Fitting a nanobody to a DUF3859 protein

The site on this DUF3859 domain-containing protein from Bacillales poses a problem of mixed chemistry. Its strands and loops expose greasy side chains among acidic and other polar ones, so a binder must cover hydrocarbon without leaving charges or hydrogen-bonding groups buried and unpaired.

Target sequence: MDTDAQVVVQFEFRRITGVHPVTVVWHAPNKKIAQVSEHLLFADEENESVRMWFWLDLNQEDRQKMLGNWKIQLLIDGDYILEDTFAVHHMELYSSDGQALEI

Starting nanobody: QVQLVESGGGLVRTGGSLRLSCAASGSTLYPYIVKWYRQAPGLQREWIATIYVREYSSYASSVEGRFTGSRENEETVYLYLNNLEPEDTAVYYCEVIDLVESKKYWGQGTQVTVSS

The predicted pose of the binder on its target:
Amino acid sequence: MDTDAQVVVQFEFRRITGVHPVTVVWHAPNKKIAQVSEHLLFADEENESVRMWFWLDLNQEDRQKMLGNWKIQLLIDGDYILEDTFAVHHMELYSSDGQALEI
Amino acid sequence: QVQLVESGGGLVRTGGSLRLSCAASGSTLYPYIVKWYRQAPGLQREWIATIYVREYSSYASSVEGRFTGSRENEETVYLYLNNLEPEDTAVYYCEVIDLVESKKYWGQGTQVTVSS
């Protein structure tokens, strides 16, 4: 049972200062929006870049809805910046030492 | 066809209040992120507020503390205009970003007039 499985994405922001709401939209394989993540980016003038992490928790009750091709959109200050895709094929359970366990 | 409709404008005296609304007409468009702009005669359109997906909102310094956005139901976003001044006279527009289609929709505007 893999209740802790996550998809994690990282974005690196360069040449940005101040406080900016960052929105990440997660489109499920059925084309519906499954999650909207929103966090404040904070950067002062001395930051060359800022990294932010966003995650999607995968849940066994929703496993069938989670398998397939996902789309992720990134917005800064409510403005579209980019999008990307990823696929979820099969979630594997692993031990605490990282060994994959098939279910 | 999806069309945005701003409403709630009108004539008020200095110090008065209005509630503007932004809603989709003809279909269900969920207003995940709503931006408000205004345009006074002879001036360029000015950003004044952004109402984000969650509870966060941002405001231009000219209206911060006086204007407040609210999501009171799933289909309509409101902008409360308080302590209005003659300089707030403008046509107010909302812009909604359809995150499913990656498209922006723009309303026809609602007139706000503030008298002395």

Residues are numbered sequentially along each chain, without an antibody numbering scheme. All structures here come from computer models, and the effects on binding are predicted from those models, not measured. Each trial makes one mutation in the nanobody and compares it with the parent sequence, the best design up to that point.

Problem: What does Y52→G do in CDR2?

Solution: It scores above the starting sequence and is carried forward. The tyrosine lies against target P21, E38 and D77, whereas glycine only grazes E38. CDR1 contacts shift too: binder P31 takes over target I33 and V36 from binder Y32, binder I33 gains target T23, and binder K35 loses its packing on target G78. Removing the ring may let the loops settle more comfortably.

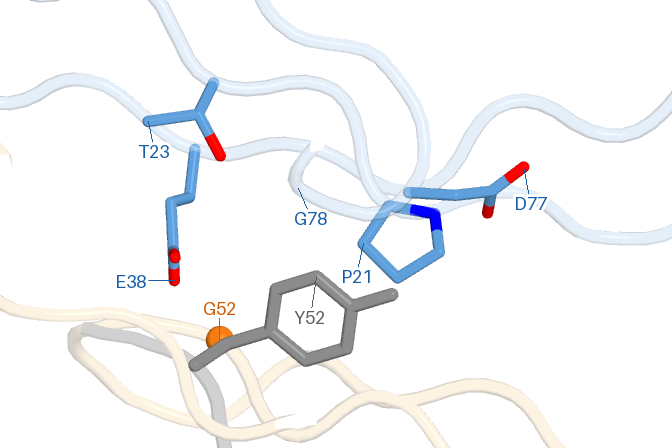
Y52→G near target P21, T23, E38, D77 and G78, with the old side chain gray, the new one orange and target residues blue. Here and below, any dashes link polar atoms that lie close in one sampled model; a bond that most other predictions lack is treated as absent in the text.

Problem: How does K35→M in CDR1 fare?

Solution: It scores far below the parent sequence. Lysine makes a hydrogen bond to the backbone of target D77 and a salt bridge with target D79. Methionine has similar reach but no charged amine, which probably explains why the variant cannot be placed reliably on the target.

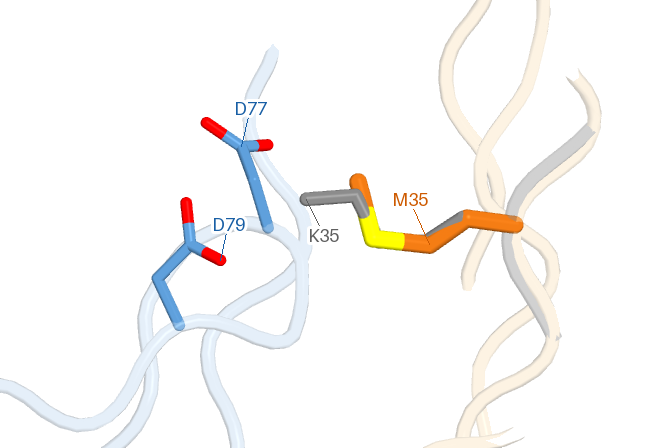
K35→M overlaid on the parent's pose, beside target D77 and D79.

Problem: What follows from L99→I in CDR3?

Solution: The mutation is expected to hurt badly. Leucine rests on target V25 and L75, while the isoleucine variant has no convincing binding arrangement. The two are equally large and similarly greasy, so branching closer to the backbone may be what spoils the fit.

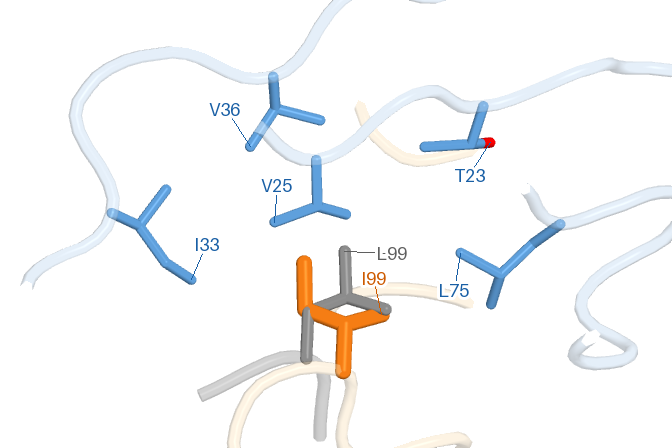
L99→I among target T23, V25, I33, V36 and L75.

Problem: How does S58→N in CDR2 compare?

Solution: It is expected to help and joins the parent sequence. Serine simply leans on target P21. Asparagine keeps that contact, packs against target V19, and hydrogen-bonds to both the V19 backbone and target D77. Its longer amide seems well suited to bridging these polar groups. Binder R54 also gains packing on target E38.

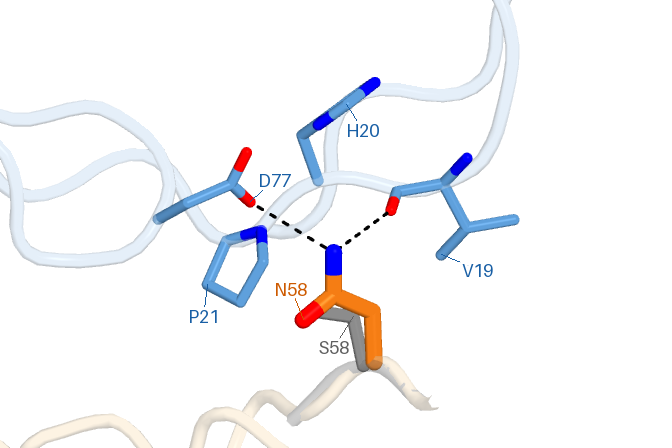
S58→N with target V19, H20, P21 and D77.

Problem: What is the effect of Y56→Q in CDR2?

Solution: The variant falls far below the parent sequence. Tyrosine covers target E38, H39 and L40; glutamine adds a backbone hydrogen bond with E38 but gives up H39. Binder L99 gains target V36, yet binder P31 loses target I33 and V36, and binder N58 loses its bond to target D77. These wider losses may matter more than the ring itself.

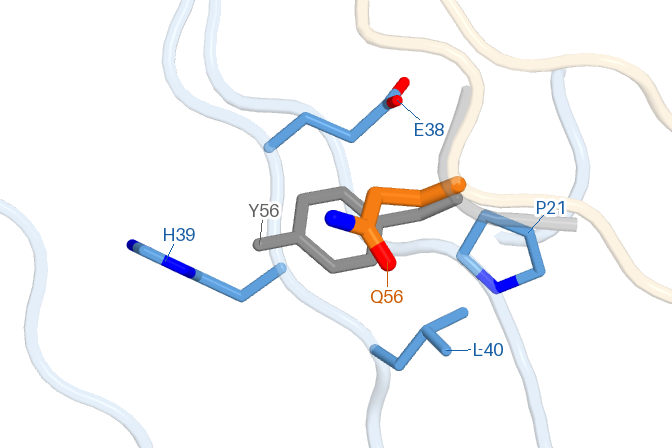
Y56→Q near target P21, E38, H39 and L40.

Problem: Where does R54→E in CDR2 leave the design?

Solution: It scores below the parent sequence. Both residues pack on target E38 and bond to it through the backbone, but glutamate lacks arginine's hydrogen bond to the backbone of target V36. Binder P31 again loses its contacts as binder L99 picks up V36. Repulsion between the new acid and E38 is a plausible cause.

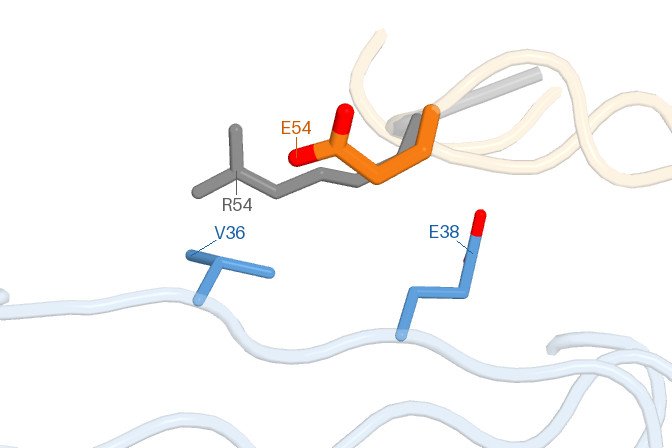
R54→E beside target V36 and E38.

Problem: What happens with L99→F in CDR3?

Solution: A large penalty is predicted. Phenylalanine retains leucine's partners, target V25 and L75, and adds target I33 and V36. Meanwhile binder P31 loses target I33, and binder Y56 gains target P21. The ring may crowd its neighbors, so touching more residues need not mean fitting better.

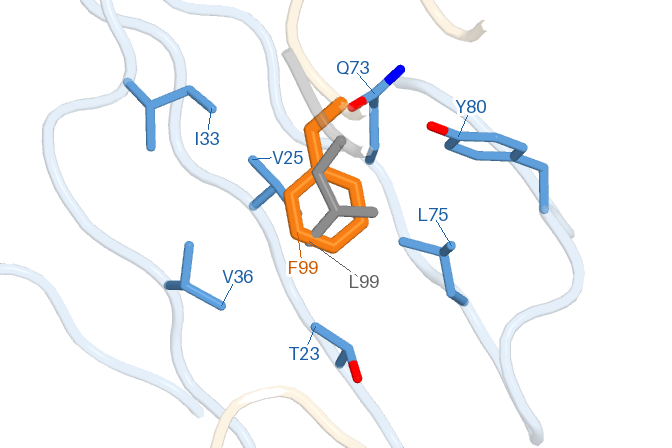
L99→F amid target V25, I33, V36 and L75.

Problem: Is T50→I in CDR2 expected to help or hurt?

Solution: It is expected to hurt. Threonine sits against target D77, and isoleucine reaches target P21 as well. Binder L99 gains target V36, but binder P31 loses both its partners and binder R54 stops packing on target E38. A bulkier, wholly nonpolar group may be an awkward neighbor for the aspartate.

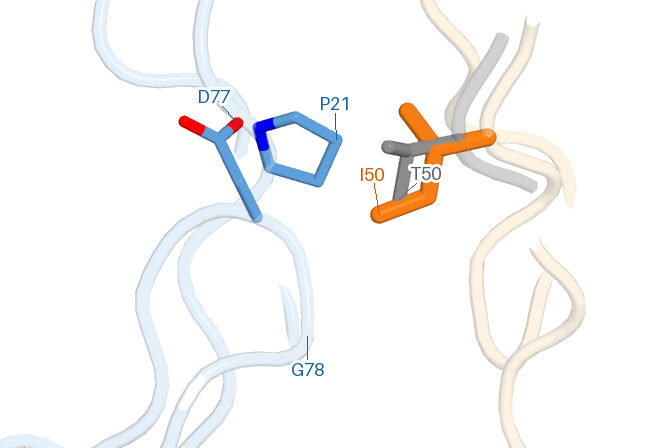
T50→I with target P21, D77 and G78.

Problem: How does K35→Y in CDR1 score?

Solution: Far below the parent sequence. Lysine's links to target D77 and D79 give way to a model with no dependable placement. Tyrosine can donate a hydrogen bond, but its rigid, neutral ring cannot form a salt bridge and may be too bulky here.

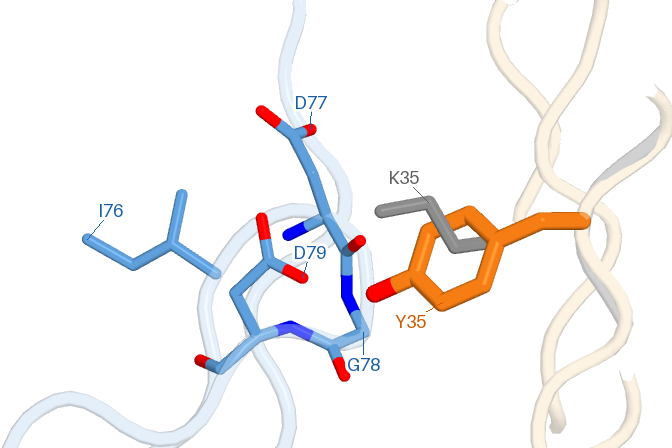
K35→Y overlaid on the parent's pose, near target I76, D77, G78 and D79.

Problem: What comes of L99→A in CDR3?

Solution: This is expected to hurt severely, and the modeled complex becomes uncertain. A methyl group is probably too short to replace leucine against target V25 and L75. With isoleucine and phenylalanine also failing, the patch appears to select for both size and shape.

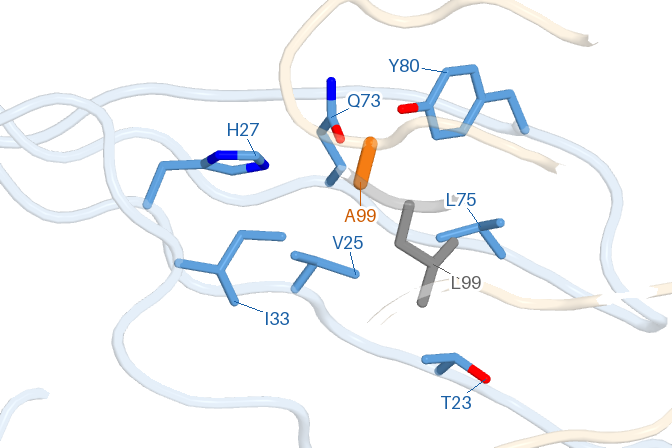
L99→A near target T23, V25, I33 and L75.

Problem: What does V100→Q do in CDR3?

Solution: It scores above the parent sequence and is kept. Valine only brushes target I33. Glutamine packs against that residue and hydrogen-bonds to the backbone of target K31 and I33. The likely benefit is that a longer side chain with a polar tip can reach this loop's exposed peptide groups.

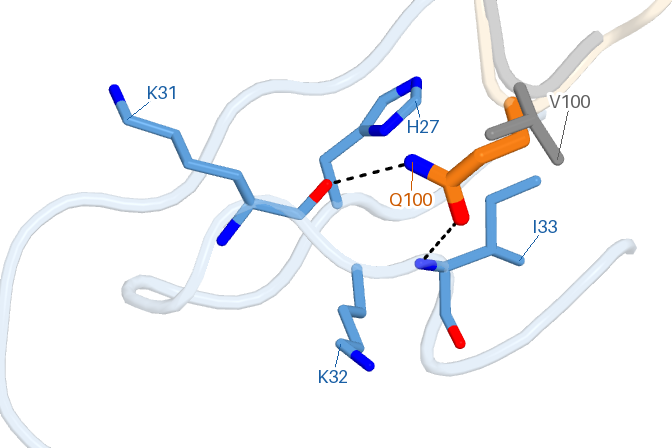
V100→Q beside target H27, K31, K32 and I33.

Problem: How does the design respond to S102→R in CDR3?

Solution: It drops far below the parent sequence. Serine hydrogen-bonds to target Q73 and packs on target Y80. Arginine instead bonds to Y80 and forms a salt bridge with target E83, while binder I97 loses Y80 and binder P31 loses target I33 and V36, the latter passing to binder Y32. The new charge pair apparently cannot repay the disruption of fitting in a long side chain.

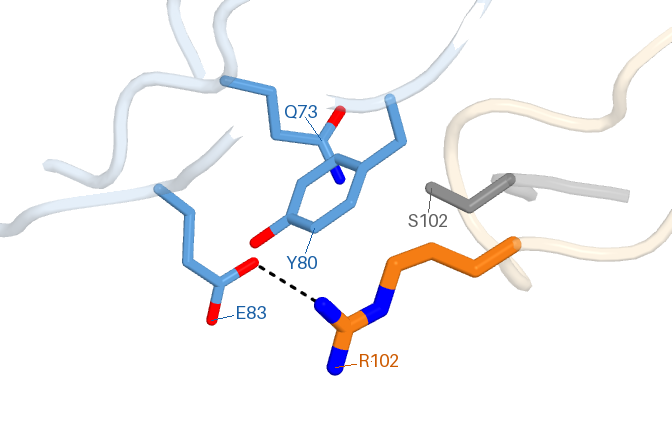
S102→R with target Q73, Y80 and E83.

Problem: What is the result of I97→V in CDR3?

Solution: It scores about level with the parent sequence, which keeps isoleucine. Both side chains rest on target Y80, suggesting that the extra carbon contributes little.

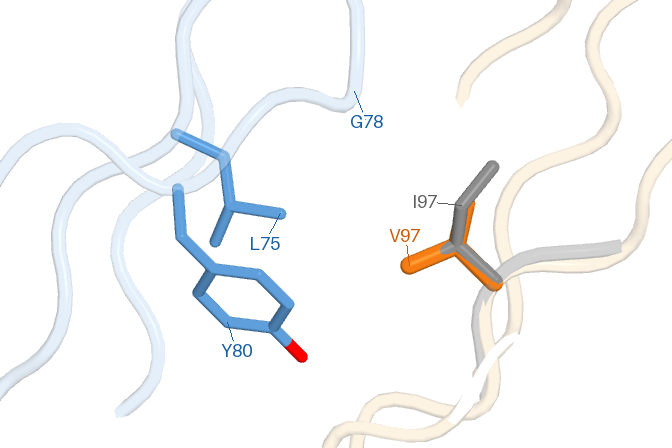
I97→V near target L75, G78 and Y80.

Problem: How does R54→L in CDR2 fare?

Solution: It is expected to help and is carried forward. In this parent, arginine's only steady contact is a backbone hydrogen bond with target E38. Leucine preserves it and adds packing against E38. Taken with the glutamate trial, this suggests that the position needs no positive charge and suits a neutral side chain lying along E38.

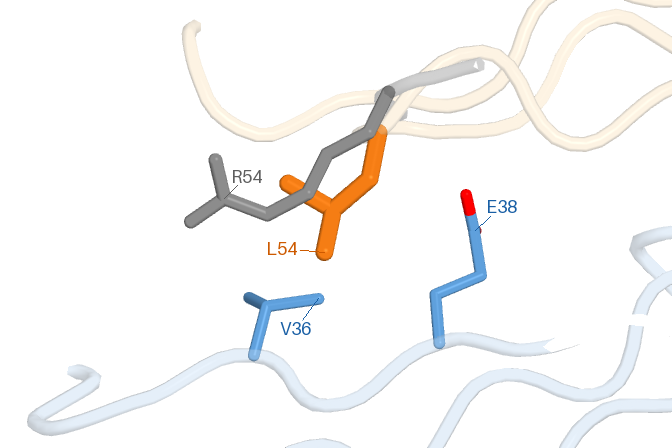
R54→L beside target V36 and E38.

Problem: What does Y56→Q do now that the parent sequence includes V100→Q + R54→L?

Solution: It scores about the same, and tyrosine stays. Glutamine again makes a backbone hydrogen bond with target E38, but now matches tyrosine's packing on target E38, H39 and L40, without the earlier losses elsewhere. Its effect seems to depend on the surrounding sequence, though neither intervening mutation can be credited alone.

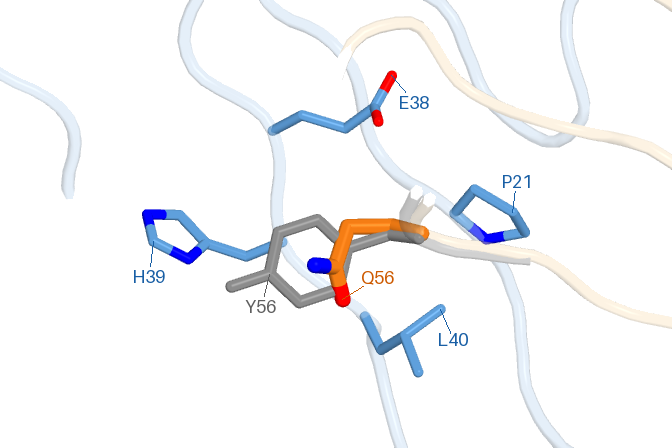
Y56→Q near target P21, E38, H39 and L40.

Problem: What follows from D98→I in CDR3?

Solution: Essentially no change is predicted, so the mutation is left out. Aspartate and isoleucine both sit at the fringe of target Y80, which may explain the tolerance for such different chemistry. Binder S102 loses a hydrogen bond to Y80 at no evident cost.

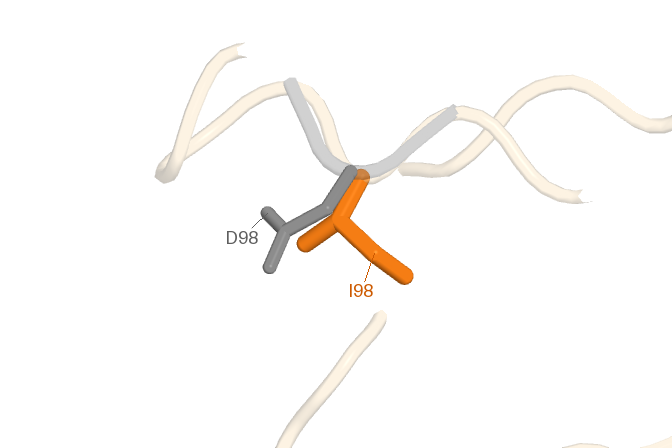
D98→I, with no target residue near enough to be drawn.

Problem: How does S57→W in CDR2 compare?

Solution: It scores below the parent sequence. Serine and tryptophan alike make only glancing contact with target V19, P21 and L40. The large ring gains no new partner, and the contacts do not explain the decline.

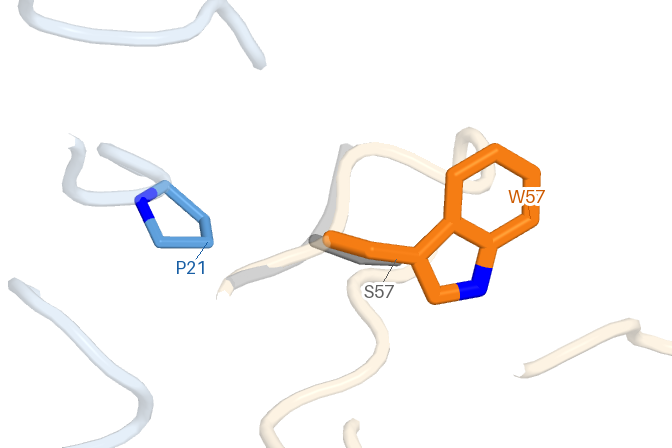
S57→W near target P21.

Problem: What is the effect of K35→A in CDR1?

Solution: It is expected to hurt. Alanine keeps neither of lysine's links to target D77 and D79, and binder N58 also loses its bond to D77. Binder K104 forms a salt bridge with D79 instead, perhaps explaining why the penalty is milder than with methionine or tyrosine.

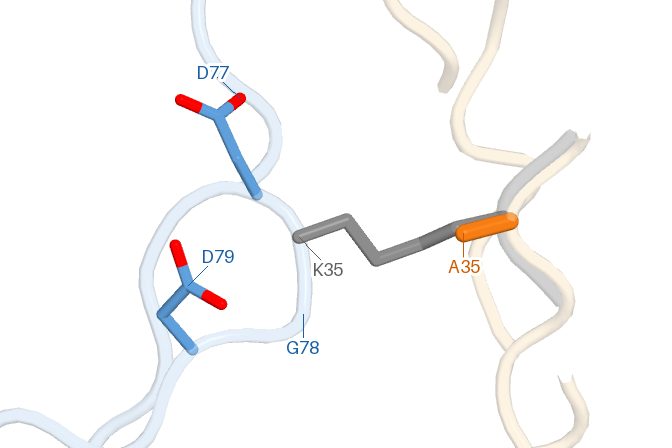
K35→A with target D77, G78 and D79.

The best design overall carries Y52→G + S58→N + V100→Q + R54→L. It scores far above the starting nanobody, and its interface is predicted with confidence.

Final sequence: QVQLVESGGGLVRTGGSLRLSCAASGSTLYPYIVKWYRQAPGLQREWIATIGVLEYSNYASSVEGRFTGSRENEETVYLYLNNLEPEDTAVYYCEVIDLQESKKYWGQGTQVTVSS

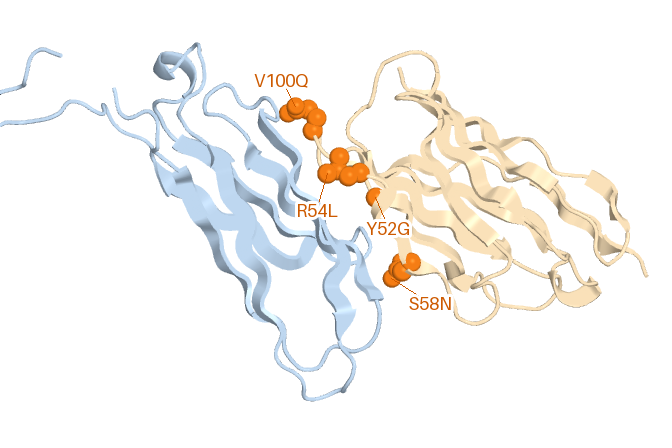
The final complex, with the target pale blue, the binder pale orange and side chains that differ from the start as orange spheres.

The predictions favor two anchors on the binder: a positive lysine at 35 for target D77 and D79, and leucine at 99 for the greasy patch at target V25 and L75. Around them, they favor neutral amides that reach the target backbone, with binder N58 meeting V19 and binder Q100 meeting K31 and I33. Binder CDR2 does best with glycine at 52, threonine at 50, and leucine at 54 beside target E38. Tyrosine is the safer choice at binder 56, since glutamine matches it in only one background. A small serine suits binder 102 near target Q73 and Y80, while binder 97 accepts isoleucine or valine and binder 98 tolerates aspartate or isoleucine.

The predictions argue against replacing either anchor, placing an acid beside target E38, or adding bulk at binder 50, 57 or 102. They also favor keeping binder P31 against target I33 and V36, because every variant seen to lose that packing scores below its parent, even when it gains contacts elsewhere.